# Mutating an antibody Fv against an archaeal flagella cluster protein

Target, a flagella cluster protein from Archaea: MTGFDLRGERHRLKQLTDDGDAKLFENRAGVPCPVCGERFARLFVAERESVSFPENDGSRFCLLRDGASVHLFRH

Starting Fv (heavy chain HC, light chain LC, each numbered sequentially): VH: QVQLVQSGAEVKKPGASVKVSCKASGYTFTSYVINWMRQAPGQGLEWMGWINPNSGRTTYADKFQGRVTFTLDTSISTAYMELSRLRSDDTAVYYCARRIPGIPFAALDKWGQGTLVTVSS VL: DVVMTQSPLSLPVTLGQPASISCRSSQSLVEFFGSSLLHWYLQKPGQSPQLLIYLASKRDWGVPDRFSGSGSGTDFTLKISRVEAEDVGVYYCMQTMQTPYTFGQGTKLEIK

Computed backbone of the complex, before any changes:
Amino acid sequence: MTGFDLRGERHRLKQLTDDGDAKLFENRAGVPCPVCGERFARLFVAERESVSFPENDGSRFCLLRDGASVHLFRH
Amino acid sequence: QVQLVQSGAEVKKPGASVKVSCKASGYTFTSYVINWMRQAPGQGLEWMGWINPNSGRTTYADKFQGRVTFTLDTSISTAYMELSRLRSDDTAVYYCARRIPGIPFAALDKWGQGTLVTVSS
Amino acid sequence: DVVMTQSPLSLPVTLGQPASISCRSSQSLVEFFGSSLLHWYLQKPGQSPQLLIYLASKRDWGVPDRFSGSGSGTDFTLKISRVEAEDVGVYYCMQTMQTPYTFGQGTKLEIK
Repeated sequence: MTGFDLRGERHRLKQLTDDGDAKLFENRAGVPCPVCGERFARLFVAERESVSFPENDGSRFCLLRDGASVHLFRH
Repeated sequence: QVQLVQSGAEVKKPGASVKVSCKASGYTFTSYVINWMRQAPGQGLEWMGWINPNSGRTTYADKFQGRVTFTLDTSISTAYMELSRLRSDDTAVYYCARRIPGIPFAALDKWGQGTLVTVSS
Repeated sequence: DVVMTQSPLSLPVTLGQPASISCRSSQSLVEFFGSSLLHWYLQKPGQSPQLLIYLASKRDWGVPDRFSGSGSGTDFTLKISRVEAEDVGVYYCMQTMQTPYTFGQGTKLEIK
């Protein structure tokens, strides 16, 4: 079981933005990444079939697919 | 050709409400989140919030929470912004604009022509 | 709220000369993979704003290559390599890192 309960962890995450299709959160409380167990810095959540990031600075991340949504945990 | 065409100018008295329309054409209406902004005369731009035409979800800037409502009529590809309990400092040009889809948190690439709402006694 | 500060607020420029506009944010605008959520708009006299640059450095479709954006984090610059008469108007930076989305005060570019 590797699911992530965003609703249950919401009080430990600061929502930085919501553009209507995607949300970005900051991890201020040391919530562990559900994929690797380490602390993550940011969480990206989207329910689109495709998402494009035009640039990538080489940041490490873990991916969790959860039904209709994609969760990216950047460390 | 992508267009967002807004309803015409309005003159209102304090305490009234105004409803501005924003009709989209030239693209798939439900694929683009619609944002609303305003610009008081001689002033800069102020973000009011957005509505997602696919889901119907909305977000309002705190300053307007309780006074503004965004609605849709997807059968005619139209978004609406209604602002209630108007006061003189609500006098502004109101704009709708669509957000680039697929690139998270991206810019507003097409804007309506603006709707002047004048609130005076 | 994230405060966006532009300078200069008034920019008289001779035709054919370069122009440079600065935008600074009160907080970092760097998102998940290092893009900065900073966008530039031009509002020509009597018109609605039009997108020039998104994600700090990417030109929107149809925007001439004399416009370029640079910077990351908190400090951003819009440059026009050779100013043309059609470039007259007010330039705004906008951040989409945090709600409420906020704009700079605007920079009015005029031909002197």

All structures and effects on binding here are computed estimates, presumably reasonable but not measured.

## Step 1: LC Y101W

LC Tyr101 hydrogen-bonded to target Thr17 and the Asp18 backbone. With Y101W, the binder likely ranked above the starting design, and it became the baseline. Tryptophan kept the Thr17 bond and traded the other for packing on Asp19, which presumably suited its broader ring.

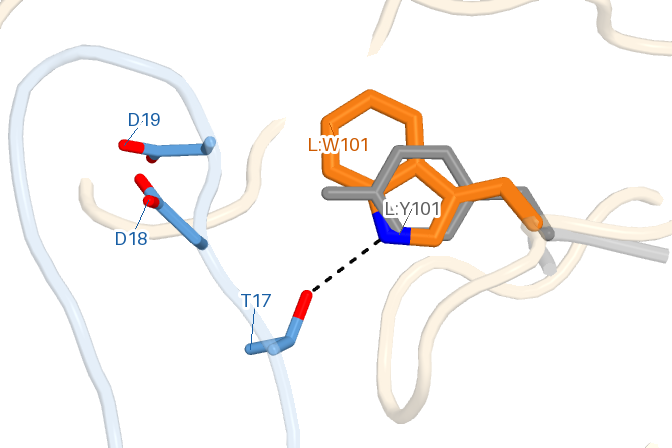
LC Y101W beside Thr17, Asp18 and Asp19, with the old side chain gray, the new one orange and target residues blue. Each close-up shows one of several predicted models, with close polar atoms joined by dashes; the description keeps to bonds found in a majority of the models.

## Step 2: HC R99K + LC K58R

HC Arg99 formed salt bridges with target Asp19 and Asp21, and LC Lys58 with Glu55. The computed verdict was roughly unchanged binding, so the baseline stayed. The new lysine lost the Asp21 bridge and a bond to the Asp19 backbone, while the new arginine bonded to the target Pro54 backbone, perhaps compensating.

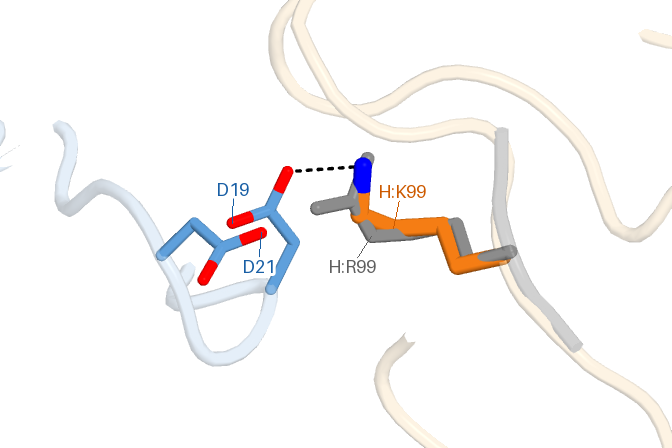
HC R99K beside target Asp19 and Asp21.

## Step 3: LC T99S + LC W101R

LC Thr99 paired backbones with target Leu16, and LC Trp101 contacted Thr17 and Asp19. Predicted affinity went down. Serine preserved the pairing, while arginine reproduced the original tyrosine's hydrogen bonds without packing on Asp19. That lost packing seemed the likelier cause, though neither mutation was tested alone.

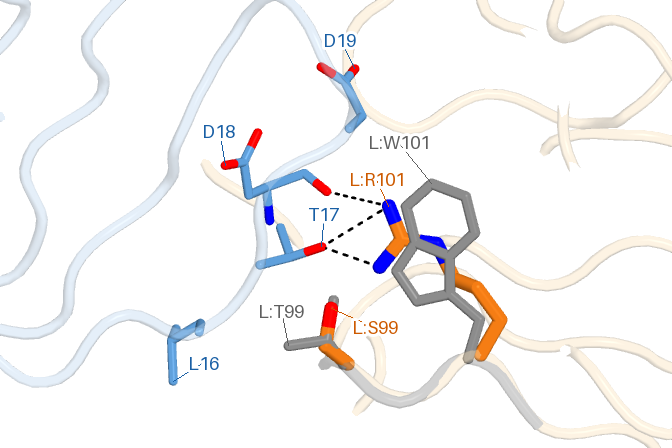
LC T99S + LC W101R along target Leu16 to Asp19.

## Step 4: HC P104F + LC G34N + LC S35H + LC T99N

HC Pro104 nestled against target Phe44, Val51 and Phe53. LC Gly34 and Ser35 grazed target Asp57 and Glu55, and LC Thr99 held the Leu16 backbone. When these mutations were introduced, modelled binding weakened. Both asparagines added hydrogen bonds, but the phenylalanine left target Phe53 for Asp21, Ala22 and Ala46, and HC Gly102 lost its backbone bond to Ser52. Proline may have been holding this loop in shape.

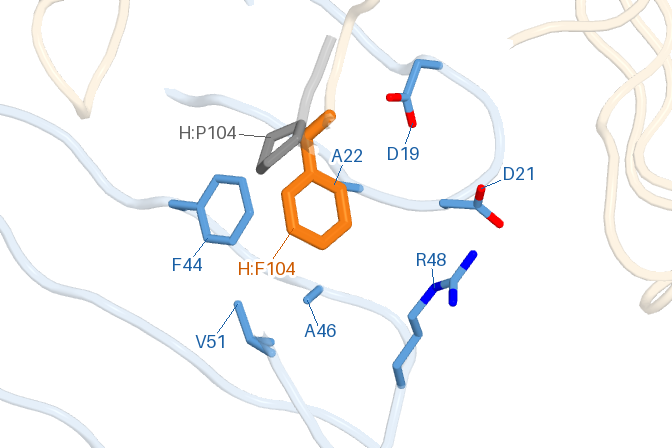
HC P104F among target Asp21, Ala22, Phe44, Ala46 and Val51.

## Step 5: HC F105D

HC Phe105 sat among target Thr17, Asp19, Ala22, Lys23, Leu24 and Phe44. With F105D, the binder likely ranked far below the baseline, and it could not be placed reliably. Aspartate presumably sacrificed hydrophobic packing while bringing a negative charge close to Asp19.

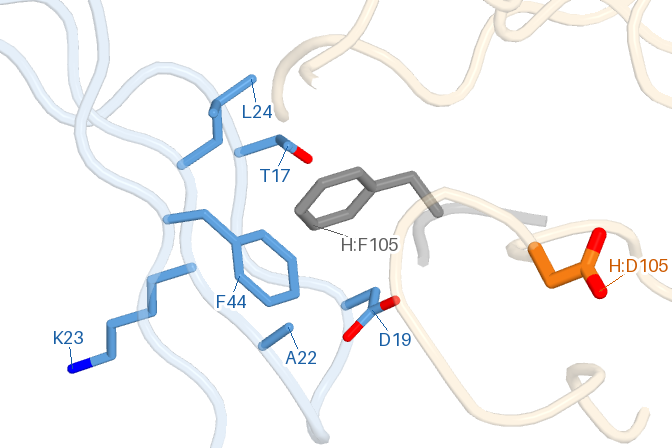
HC F105D laid onto the earlier pose, among target Asp19, Ala22, Leu24 and Phe44.

## Step 6: HC W50Y + HC N52R + HC R99K + HC G102L

HC Trp50, Asn52 and Arg99 gripped the target's acidic Asp18–Asp21 stretch, while HC Gly102 offered only a backbone bond to Ser52. The predicted verdict was improved binding, and all four mutations entered the baseline. Leucine kept that bond and added packing on target Ser50, Val51 and Ser52. Tyrosine bonded to the Asp18 side chain, arginine lay against Gly20, and lysine retained both salt bridges. Extra packing and positive charge near an acidic surface plausibly helped, but their contributions could not be separated.

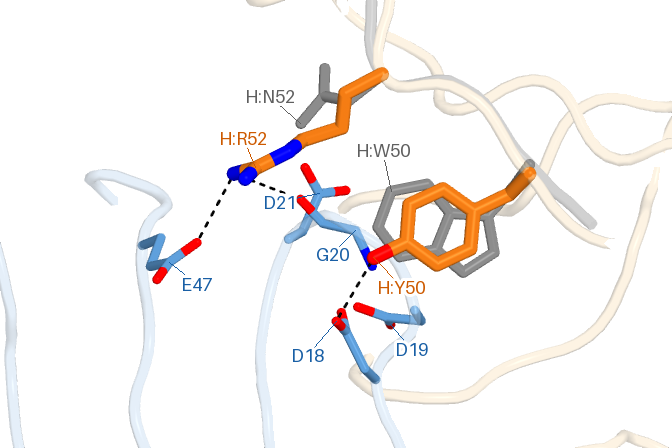
HC W50Y + HC N52R beside target Asp18 to Asp21 and Glu47.

## Step 7: LC F32Y + LC S35W

LC Phe32 occupied a target patch formed by Arg42, Phe44, Phe53, Leu72 and Arg74, while LC Ser35 skimmed Pro54 and Glu55. Predicted affinity fell sharply, leaving no trustworthy pose. A hydroxyl in that largely hydrophobic patch, or crowding by tryptophan, could have been responsible.

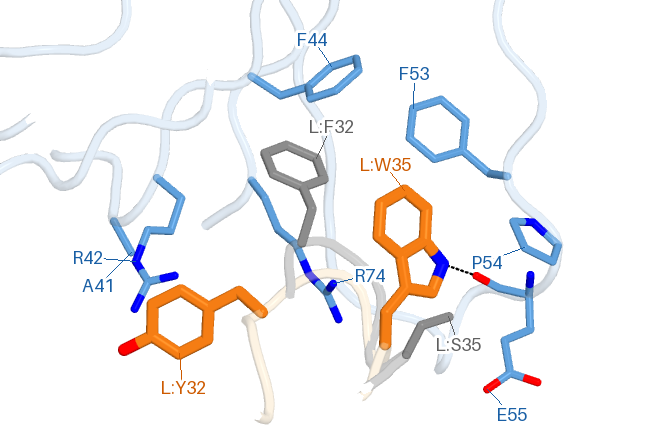
LC F32Y + LC S35W with target Arg42, Phe44, Phe53, Pro54 and Glu55.

## Step 8: HC V33F

HC Val33 rested on target Gly20. Introducing V33F greatly weakened modelled binding. The ring also reached Asp19, but salt bridges from HC Arg57 to target Asp18 and from HC Lys99 to Asp21 disappeared. Its bulk probably displaced neighbouring contacts.

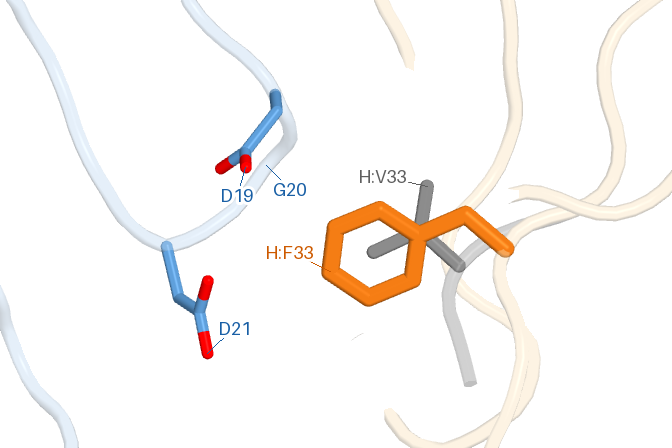
HC V33F beside target Asp19, Gly20 and Asp21.

## Step 9: HC F105H + LC F32Y

HC Phe105 and LC Phe32 filled adjoining sites that shared target Phe44. With both mutations, the binder likely ranked far below the baseline. Its placement was uncertain, but more polar rings may have suited this hydrophobic surface poorly.

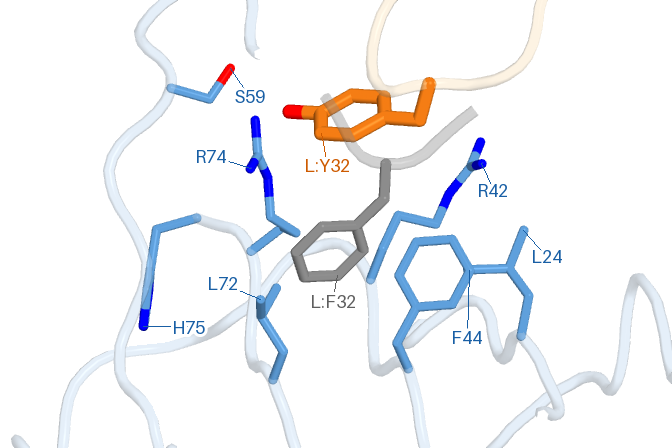
LC F32Y with target Leu24, Arg42, Phe44, Leu72 and Arg74.

## Step 10: HC L102H + LC F32R + LC S35H + LC L55M

HC Leu102 covered target Ser50–Ser52, LC Phe32 lay in the Phe44 patch, and LC Ser35 and Leu55 bordered Pro54. The computed verdict was greatly reduced binding, without a dependable pose. Putting arginine near target Arg42 and Arg74 was one plausible penalty.

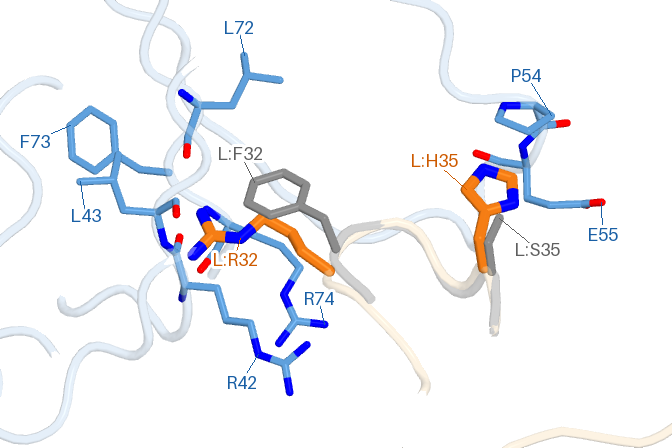
LC F32R + LC S35H laid onto the earlier pose, near target Arg42, Pro54, Glu55 and Arg74.

## Step 11: HC R57H + HC P104V + LC F32N + LC F33E

HC Arg57 bridged to target Asp18, while HC Pro104, LC Phe32 and LC Phe33 converged on target Phe53. Predicted affinity dropped steeply. No reliable geometry emerged, although replacing two aromatic rings with polar groups probably stripped away important packing.

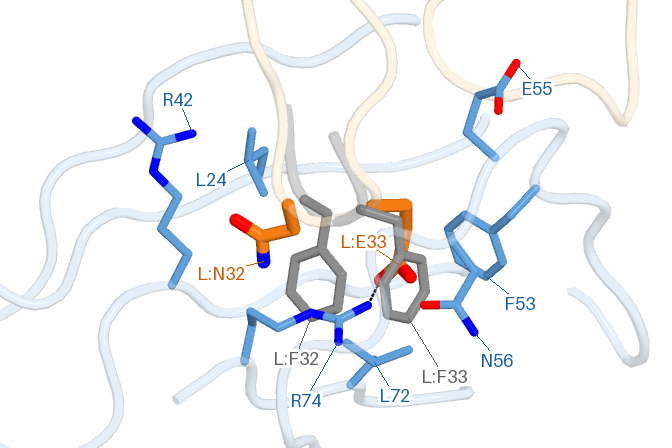
LC F32N + LC F33E with target Arg42, Phe53, Asn56, Leu72 and Arg74.

## Step 12: LC F32W

LC Phe32 touched target Phe44, Phe53, Leu72 and the flanking arginines. When F32W was introduced, predicted binding weakened greatly. Tryptophan kept those contacts and added target Leu43 and Phe73, while LC Met97 lost Leu24. The contacts did not explain so large a fall, though the bigger ring may have strained the fit.

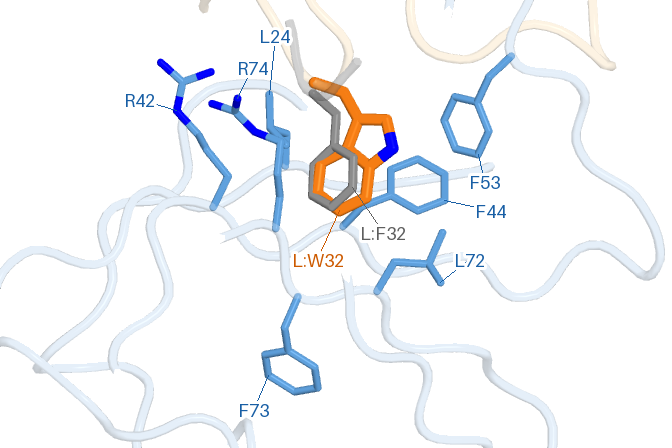
LC F32W among target Arg42, Phe44, Phe53, Phe73 and Arg74.

## Step 13: LC F32L + LC Q98Y

LC Phe32 sat in that same patch, and LC Gln98 leaned on target Leu16. With both mutations, the binder likely ranked above the baseline, which it replaced. Leucine kept target Phe44 and Phe53, gained Leu24 and bonded through its backbone to Arg74, while LC Phe33 picked up Ser59 and Leu72. Tyrosine stayed on Leu16. A smaller hydrophobic residue may have let the loop settle, though tyrosine could also have contributed.

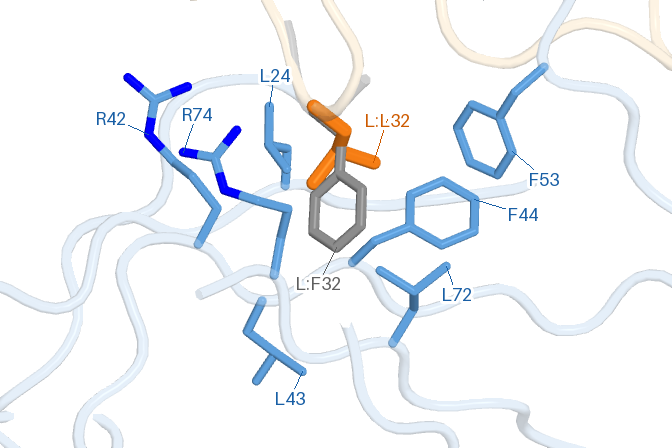
LC F32L among target Leu24, Phe44, Phe53, Leu72 and Arg74.

## Step 14: HC Y50L + HC T59R + HC P101L + LC G34Y

HC Tyr50 bonded to target Asp18, and the HC Pro101 backbone to Arg48. HC Thr59 and LC Gly34 only brushed target Asp18 and Asp57. The predicted verdict was much reduced binding. Both hydrogen bonds vanished, as did HC Leu102's packing, losses that apparently outweighed new packing on target Arg48 and Asp57.

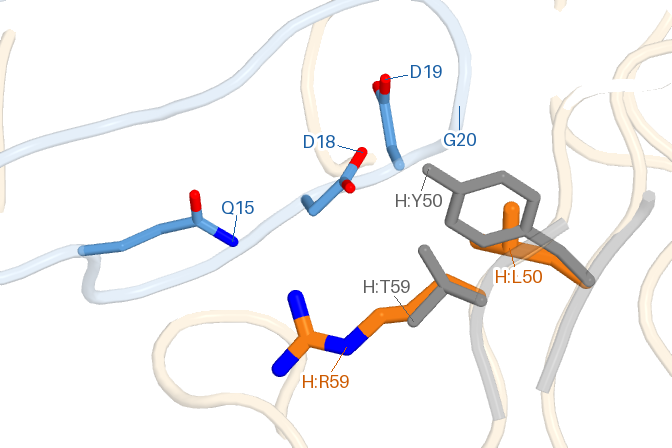
HC Y50L + HC T59R beside target Gln15, Asp18, Asp19 and Gly20.

## Step 15: HC Y50W + HC P101K + LC E31D + LC F33M

HC Tyr50 and Pro101 held target Asp18 and Arg48. LC Glu31 made only glancing contacts, whereas LC Phe33 spanned target Phe53, Asn56, Ser59, Phe61 and Leu72. Predicted affinity went down. Methionine packed only on Phe53 and Asn56, and tryptophan bonded to Asp18's backbone instead of its side chain. Either change could have contributed.

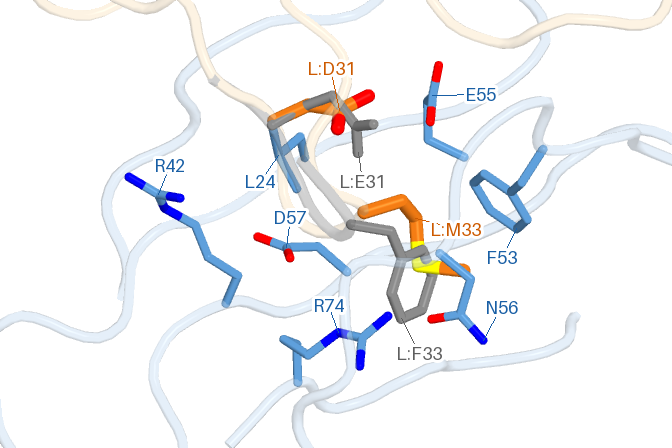
LC E31D + LC F33M near target Leu24, Arg42, Phe53, Asn56 and Asp57.

## Step 16: HC P101R + LC L32P + LC S35T + LC K58R

HC Pro101 bonded to target Arg48, LC Leu32 touched Phe44 and Phe53, and LC Lys58 bridged to Glu55, which LC Ser35 grazed. Introducing these mutations greatly weakened modelled binding. HC Arg101 faced the like charge of target Arg48, LC Pro32 lost both phenylalanines, and the Glu55 bridge broke. HC Leu102's packing also disappeared, so several losses probably combined.

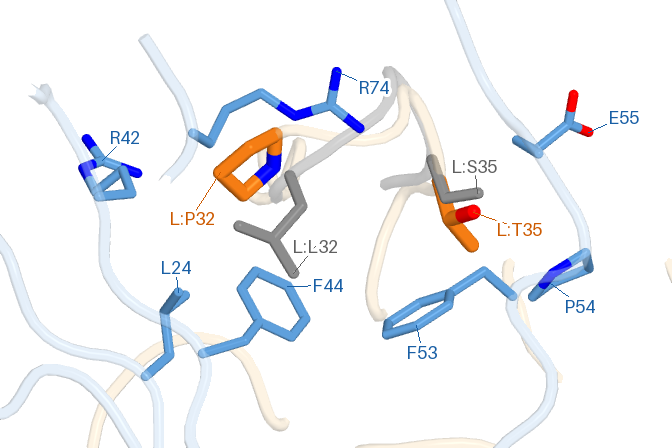
LC L32P + LC S35T with target Leu24, Phe44, Phe53, Pro54 and Glu55.

## The final design and what the predictions favored

The best design came from step 13 and was predicted to bind far better than the start. It carried HC W50Y + N52R + R99K + G102L and LC F32L + Q98Y + Y101W.

Final sequence: VH: QVQLVQSGAEVKKPGASVKVSCKASGYTFTSYVINWMRQAPGQGLEWMGYIRPNSGRTTYADKFQGRVTFTLDTSISTAYMELSRLRSDDTAVYYCARKIPLIPFAALDKWGQGTLVTVSS VL: DVVMTQSPLSLPVTLGQPASISCRSSQSLVELFGSSLLHWYLQKPGQSPQLLIYLASKRDWGVPDRFSGSGSGTDFTLKISRVEAEDVGVYYCMQTMYTPWTFGQGTKLEIK

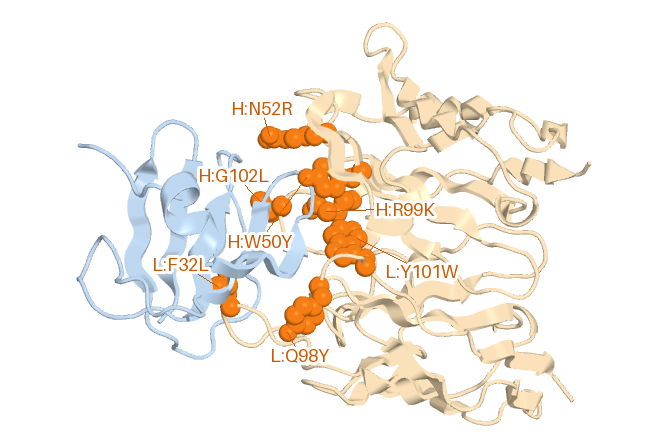
The final complex, with the target pale blue, the binder pale orange and mutated side chains as orange spheres.

The predictions favored close-fitting hydrophobic cover over target Leu24, Phe44 and Phe53, supplied by HC Pro104 and Phe105 and LC Leu32 and Phe33. Along target Thr17–Asp21, they favored hydrogen-bonding aromatics at HC 50 and LC 101, positive side chains at HC 52 and 99, and a compact valine at HC 33. HC Leu102 and LC Tyr98 added cover on target Ser50–Ser52 and Leu16, though, like several of these choices, they were tested only in combination.

The clearest things to avoid were aspartate at HC 105 and larger rings at HC 33 or LC 32. Every combination that made LC 32 polar or replaced HC Pro101 or Pro104 was also predicted to bind less well. Additional contacts alone did not ensure a better prediction, and the fit of each side chain seemed to matter more.